Predicted effects of sequence changes on a minibinder for a methicillin resistance protein

The starting design was a 63-residue minibinder, modelled with one strand and one helix lying against a methicillin resistance protein from Candidatus Magasanikbacteria bacterium GW2011_GWC2_34_16. All structures and binding outcomes described here were computed, and none was measured experimentally.

Target sequence, possibly a single domain of the protein: MEVKLVGQQTEWDNWLLQNDLTSSYLQSWHWGEMMERVGQKVERVQIWDNNKIVAVAQIIYKPLPFGWQYAFCPKGMVVSESRIKNQESRIYETLINYLQNKKCIFFRVEPNHLSIITSRHPCT

Starting design: GPYAIIFTPKLNIKFMRDKNGDHRVELLRKNGELAKVLTFSKDMSMDEILIKVFFAVMKIESQ

Predicted starting complex, target first:
Amino acid sequence: MEVKLVGQQTEWDNWLLQNDLTSSYLQSWHWGEMMERVGQKVERVQIWDNNKIVAVAQIIYKPLPFGWQYAFCPKGMVVSESRIKNQESRIYETLINYLQNKKCIFFRVEPNHLSIITSRHPCT
Amino acid sequence: GPYAIIFTPKLNIKFMRDKNGDHRVELLRKNGELAKVLTFSKDMSMDEILIKVFFAVMKIESQ
């Protein structure tokens, strides 16, 4: 698996429409542009496996002491439906390894609050 | 459930509210073993909490 950076809005948003069952606006290209306008450092990454996009993450980098940072991905990564059951942990490991090269100590997500309330296993 | 989750190479970190509304932060090893619990006042900002968590993670990840 490998990480690639994305520079084209139409491909980003179309992939999300096909693969993000939650329809999270916080991963949309437009939301990322709004964050950049208010001074946030935004990066859009794709996780590729065998010439297929298997996950995407729109990341906001937040400063920490001593030149460190952390990565924030609201609502978490969007993982391809066909890969969720078997490869989600491997996909997260791939992203965490990429982040190690950016003086980034941790990867933070905030789950969808309504999804948490309706989940049968809220703490797994 | 947790209101936030942090992933590191060695840890899964779950952020919860207790019955008083205070923050409970559980630092779990990948095998599910509890490495550390941190608690913070409900009035503490998330930014301050994350700085304190950063120092705890730095200590564990350096081992």

The binder's first strand paired with a target strand through backbone hydrogen bonds, from binder Ile5 to target Val109 and from binder Phe7 to target Phe107. The Phe7 side chain sat among target Tyr92, Ile96, Phe107 and Val109. Binder Ile6 and Thr8 lay against target Phe106, with Ile6 also reaching Arg108, and binder Pro9 met target Ile96 and Gln100. On the binder's helix, Leu50, Phe54, Phe55, Val57 and Met58 covered a largely nonpolar target surface that included Leu64, Pro65, Phe66, Trp68, Tyr70, Ile105 and Phe106. Each mutant was made from and compared with the reference, meaning the best design up to that point.

A4S/I5K, in the binder strand, lowered predicted affinity sharply. Ala4 had only grazed target Val109, Glu110 and Pro111, while Ile5 had made a backbone hydrogen bond to Val109. Neither new residue held a steady contact, and the binder shifted, also losing the bond from Phe7 to target Phe107. Lysine favors a strand less than isoleucine does, which may have loosened the pairing, but the two changes were not separated.

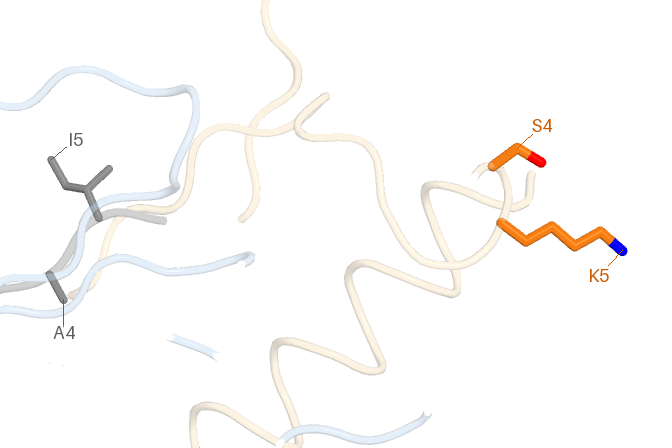
Close-up of A4S/I5K with the reference laid onto the mutant's pose and no target residue near enough to draw; in all close-ups, old side chains are gray, new ones orange and target residues blue. Throughout, dashed lines are the polar contacts of just the one model drawn; the text counts only contacts that most of the models share.

F7Y had a strongly negative predicted effect. Binder Phe7 had occupied the site formed by target Tyr92, Ile96, Phe107 and Val109, and with tyrosine there the binder could not be placed reliably. An added hydroxyl can be costly in nonpolar surroundings, but no contacts were available to show whether that was the cause.

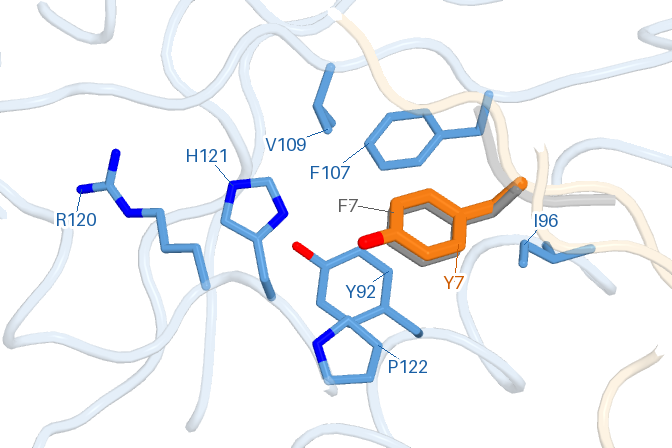
F7Y, shown with target Tyr92, Ile96, Phe107, Val109 and nearby residues.

With T8S, predicted affinity fell steeply. Binder Thr8 had rested against target Phe106, and the mutant gave no dependable model of the complex. Serine lacks threonine's methyl group and its strong preference for strands, so either the nonpolar contact or the local backbone shape may have suffered.

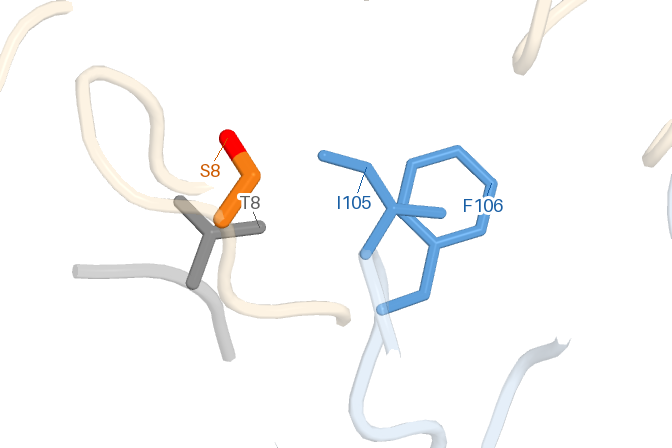
T8S beside target Ile105 and Phe106.

The predicted effect of A4E/F7I was large and negative. Binder Glu4 formed a salt bridge with target Arg108 but also came close to the like charge of Glu110. Ile7 kept Ile96 and met Thr118 and Ser119, giving up Tyr92, Val109 and the pairing with Phe107. The binder moved, and its helix lost contact with target Phe66. Charge repulsion and the missing aromatic ring were both plausible causes.

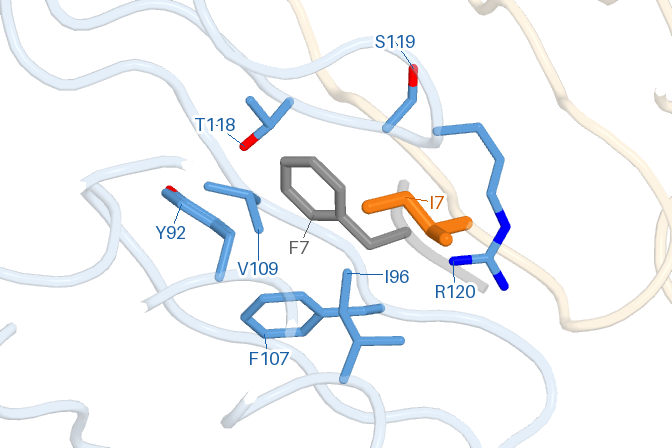
The F7I change of A4E/F7I, with target residues including Tyr92, Ile96, Phe107, Thr118 and Ser119.

A4N/F7Y raised predicted affinity and became the new reference. Where Ala4 had made only glancing contacts, binder Asn4 lay against target Arg108 and hydrogen-bonded to it. Tyr7 kept all the contacts of Phe7, including the backbone bond to Phe107. Since F7Y alone had scored poorly, Asn4 made the difference in the tyrosine background, perhaps by securing the strand without bringing a charge near Glu110. Whether tyrosine added anything over phenylalanine remained unknown.

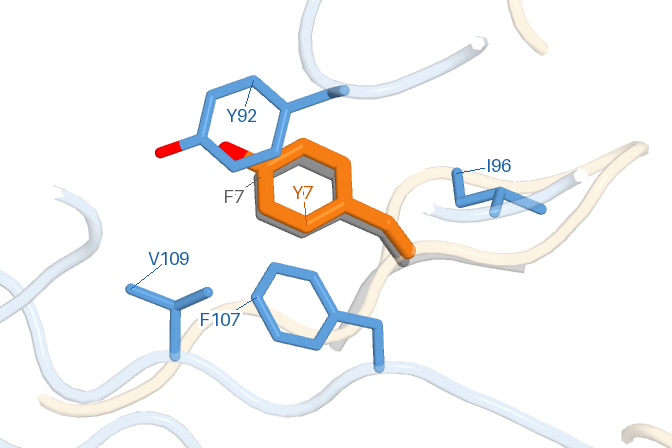
The F7Y change of A4N/F7Y among target Tyr92, Ile96, Phe107 and Val109.

T8W/L50E caused a large fall in predicted affinity. Binder Thr8 had touched target Phe106, and Leu50, on the helix, had lain against Tyr70, Phe106 and Arg108. The mutant's position on the target was uncertain. Tryptophan may have been too bulky, or glutamate poorly suited to the aromatic rings despite the nearby arginine.

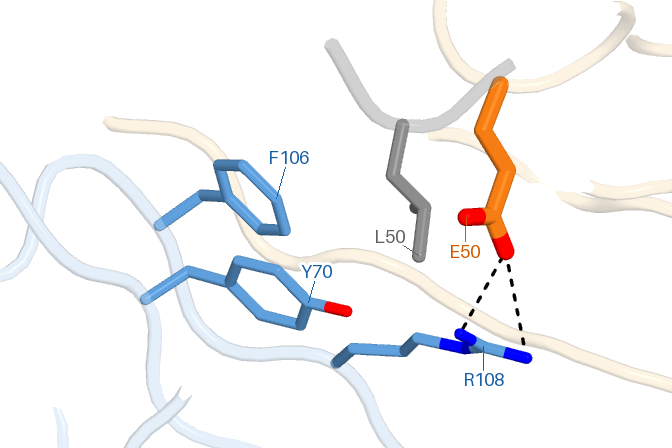
The L50E change of T8W/L50E, with target Tyr70, Phe106 and Arg108.

Predicted affinity fell with Y7K. Binder Lys7 preserved the backbone bond to target Phe107 and still touched Tyr92, but the side-chain contacts with Ile96, Phe107 and Val109 were gone. The strand pairing thus survived, and the loss probably arose because a slender, charged side chain filled this nonpolar site less well than a ring.

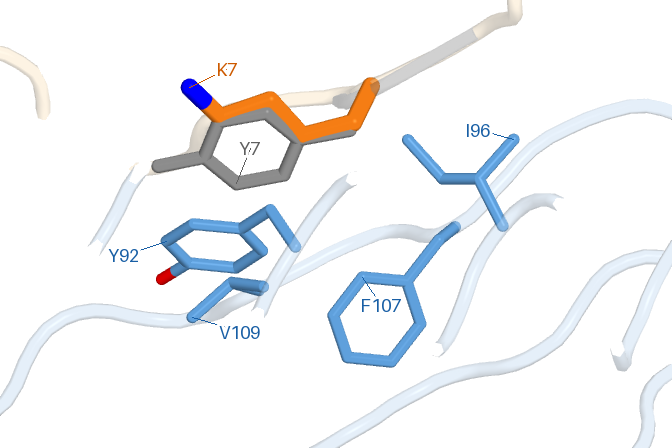
Y7K with target Tyr92, Ile96, Phe107 and Val109.

For L50E/F55Y, both on the binder helix, the predicted effect was strongly negative. Leu50 had contacted target Tyr70, Phe106 and Arg108, and Phe55 had contacted Phe66; no reliable arrangement emerged once they were replaced. Glu50 was shared with another poorly scoring mutant, which cast suspicion on a charge at this position, although it was never tested alone.

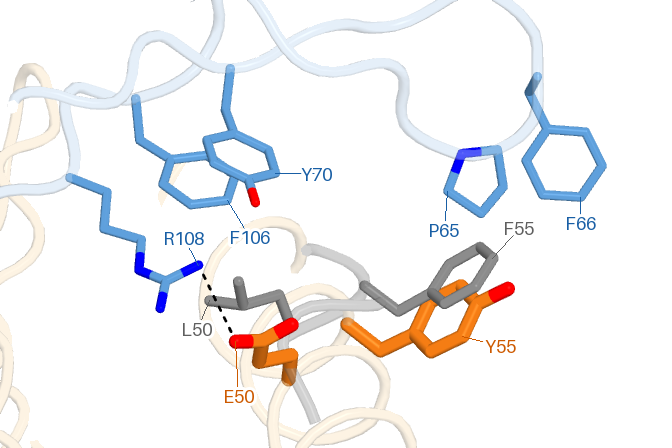
L50E/F55Y with target Pro65, Phe66, Tyr70, Phe106 and Arg108.

Y7K/M58E sent predicted affinity far below that of the reference. Binder Tyr7 had filled the site around target Tyr92 and Ile96, and Met58 had lain against Trp68 and Ile105. The complex could no longer be modelled with confidence. Because Y7K alone had kept its placement, the further damage pointed to Glu58, probably through a charge set against nonpolar side chains.

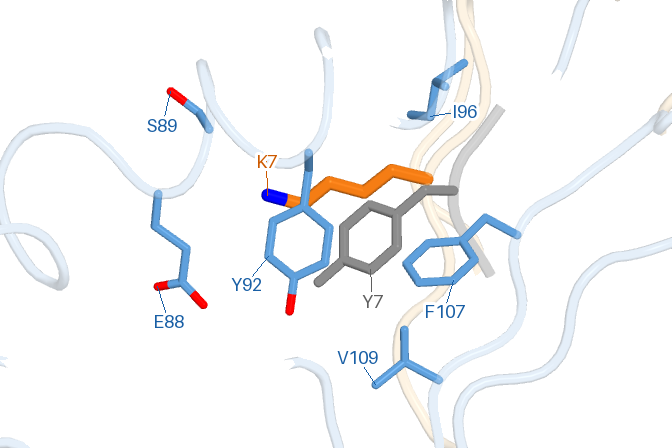
The Y7K change of Y7K/M58E, laid onto the reference pose, with target residues including Tyr92, Ile96, Phe107 and Val109.

Y3F/L50V gave a large predicted loss of affinity. Binder Tyr3 had only brushed target Glu110 and Pro111, whereas Phe3 lay against Phe106 and Arg108 in a displaced binder. The shorter Val50 kept Tyr70 and Phe106 but no longer reached Arg108, and Asn4 lost its hydrogen bond to that arginine. The new contacts apparently did not repay these losses, and neither change could be singled out.

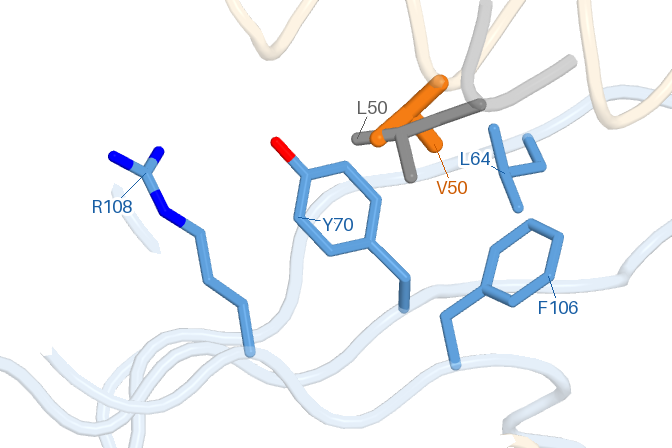
The L50V change of Y3F/L50V, with target Leu64, Tyr70, Phe106 and Arg108.

Predicted affinity dropped steeply with I5R. In the reference, binder Ile5 bonded to the backbone of target Val109 and rested against Pro111. Arg5 merely skimmed Ile116, and as the binder shifted, both Asn4 and Ile6 left target Arg108. Taken with the earlier lysine mutant, this suggested that a long, positive side chain supported the strand pairing less well than a branched, nonpolar one.

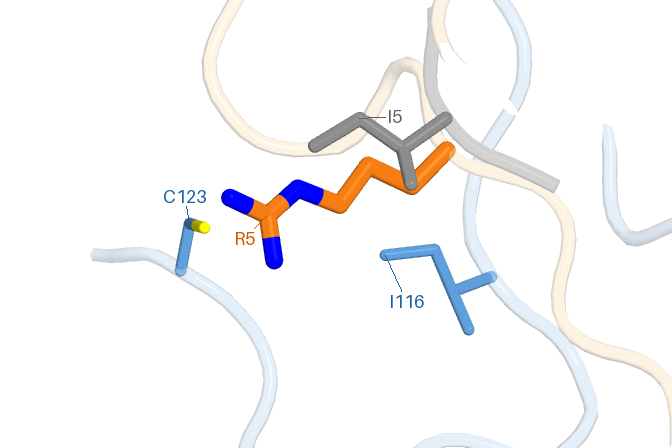
I5R with target Ile116 and Cys123, the reference laid onto the mutant's pose.

F54Y had a large negative predicted effect. Binder Phe54 had sat among target Leu64, Pro65, Trp68 and Ile105. Tyr54 gained a hydrogen bond to the backbone of Pro65 but lost Trp68, and binder Leu50 lost target Phe106. Accommodating the hydroxyl may have disturbed the helix's nonpolar fit by more than the new bond was worth.

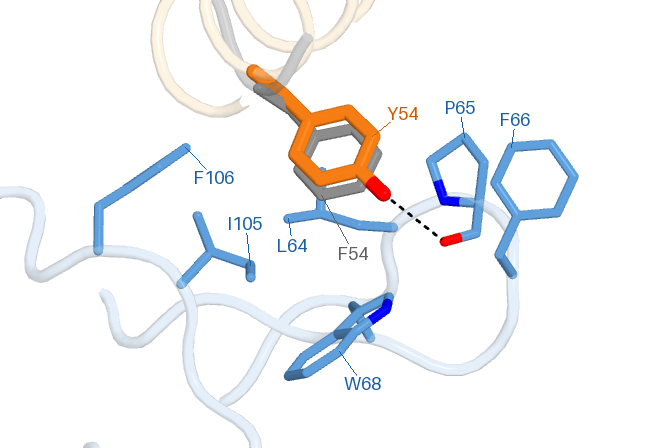
F54Y with target Leu64, Pro65, Phe66, Trp68, Ile105 and Phe106.

Y3E also lowered predicted affinity greatly. Binder Tyr3 had made only slight contact with target Glu110 and Pro111, and Glu3 made no lasting contact. The binder nevertheless moved, breaking the hydrogen bonds from Asn4 to target Arg108 and from Ile5 to Val109. Repulsion from Glu110 was one possible cause, and the loss of a strand-favoring residue was another.

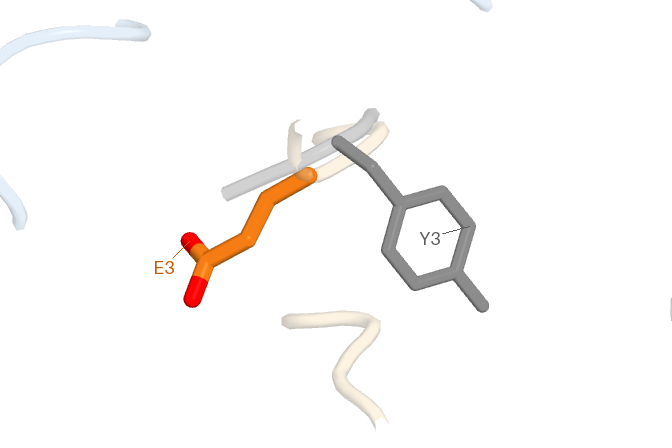
Y3E, with no target residue near enough to draw.

The predicted effect of P2V was positive, and this mutant became the reference, with Asn4 and Tyr7 retained. Position 2 lay in the loop before the binder strand, and both proline and valine only grazed target Pro111. The contacts did not explain the gain, although valine may have let the backbone extend more readily into the strand.

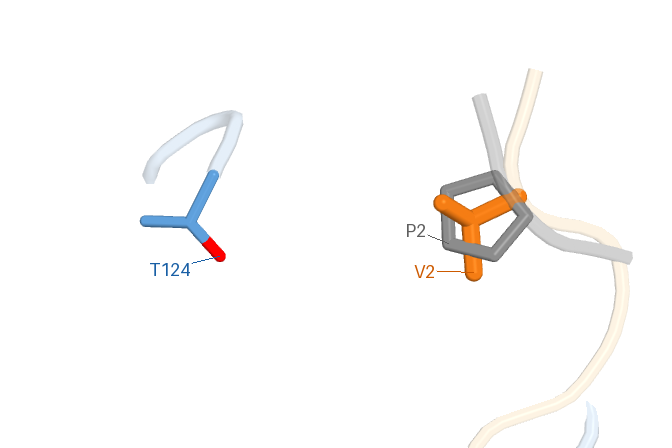
P2V with target Thr124.

Y7W produced a steep fall in predicted affinity. Binder Tyr7 had contacted target Tyr92, Ile96, Phe107 and Val109 and paired with the Phe107 backbone. Trp7 kept no stable contact, and the binder changed position. The double ring was probably too large for a site that had accepted a single one.

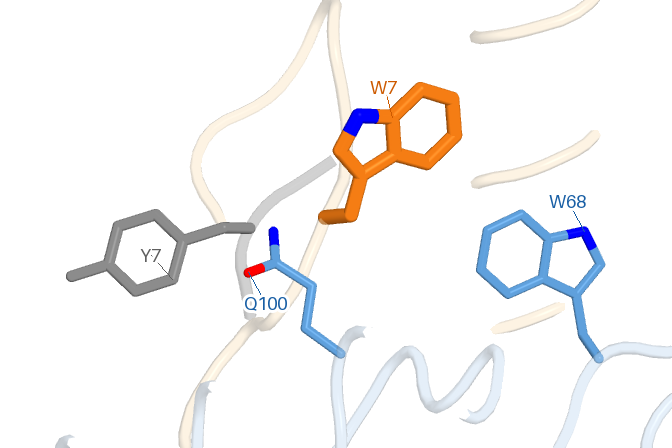
Y7W with target Trp68 and Gln100, the reference laid onto the mutant's pose.

With N4I, the predicted effect was strongly negative. Binder Asn4 had hydrogen-bonded to target Arg108, whereas Ile4 lay among Tyr92, Ile96 and Phe107 and bonded to the Phe107 backbone, taking the place of Tyr7 in a different binding mode. Exchanging a polar side chain for a hydrophobic one appeared to let the strand pair in another register.

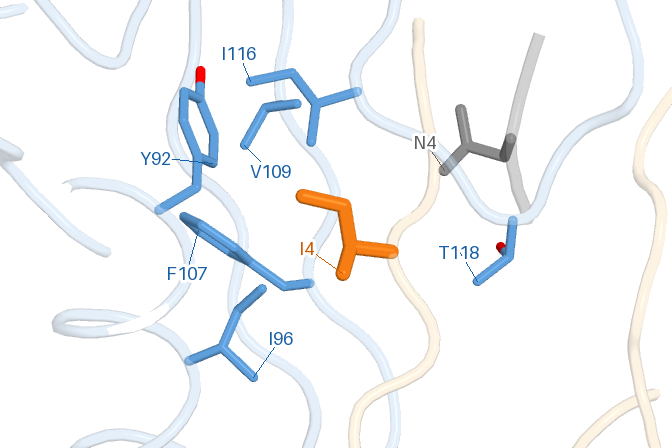
N4I with target residues including Tyr92, Ile96, Phe107 and Val109, the reference laid onto the mutant's pose.

N4A reduced predicted affinity by a wide margin. Alanine could not make the side-chain hydrogen bond from binder Asn4 to target Arg108, and the mutant had no well-defined placement. This echoed the lone F7Y mutant, which also combined Ala4 with Tyr7, and supported the inference that Asn4 held the tyrosine-bearing strand in position.

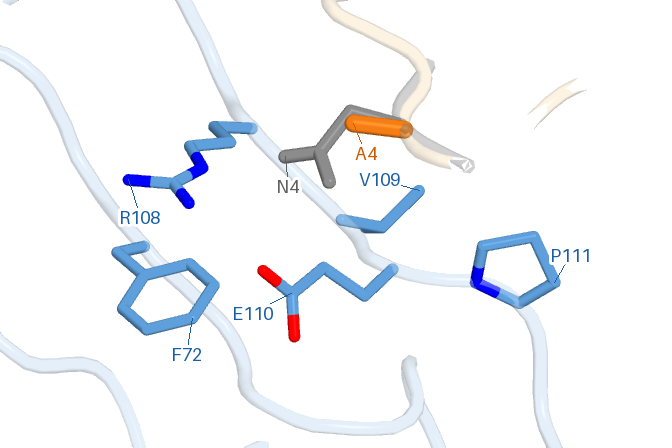
N4A with target Phe72, Arg108, Val109, Glu110 and Pro111.

The best design overall carried P2V/A4N/F7Y. Its predicted affinity was far higher than that of the starting design, and its interface was modelled with confidence.

Final design: GVYNIIYTPKLNIKFMRDKNGDHRVELLRKNGELAKVLTFSKDMSMDEILIKVFFAVMKIESQ

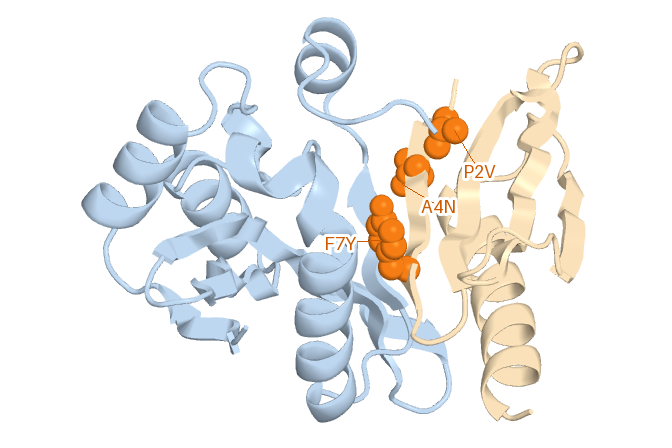
The final complex, with the target in pale blue, the binder in pale orange and the side chains that differ from the start as orange spheres.

The predictions favored a binder strand paired with target Phe107 and Val109, with a single aromatic ring at binder position 7 facing Tyr92 and Ile96. Tyrosine served there only alongside Asn4, whose neutral amide bonded to target Arg108. The preferred strand also kept branched residues, Ile5 for the pairing and Ile6 and Thr8 against target Phe106, with Tyr3 and the loop residue Val2 ahead of them. On the helix, the models favored nonpolar side chains: Leu50 against target Tyr70, Phe106 and Arg108, Phe54 among Leu64, Pro65, Trp68 and Ile105, Phe55 against Phe66, and Val57 and Met58 against Ile105.

The predictions argued against glutamate at binder position 3, alanine or isoleucine at 4 alongside Tyr7, arginine at 5, lysine or tryptophan at 7, serine at 8 and tyrosine at 54. Negative charge at 50 or 58 also looked unfavorable, though it was tested only in combination. Mutants that gained a salt bridge or hydrogen bond while losing the strand pairing or nonpolar fit scored lower in the models.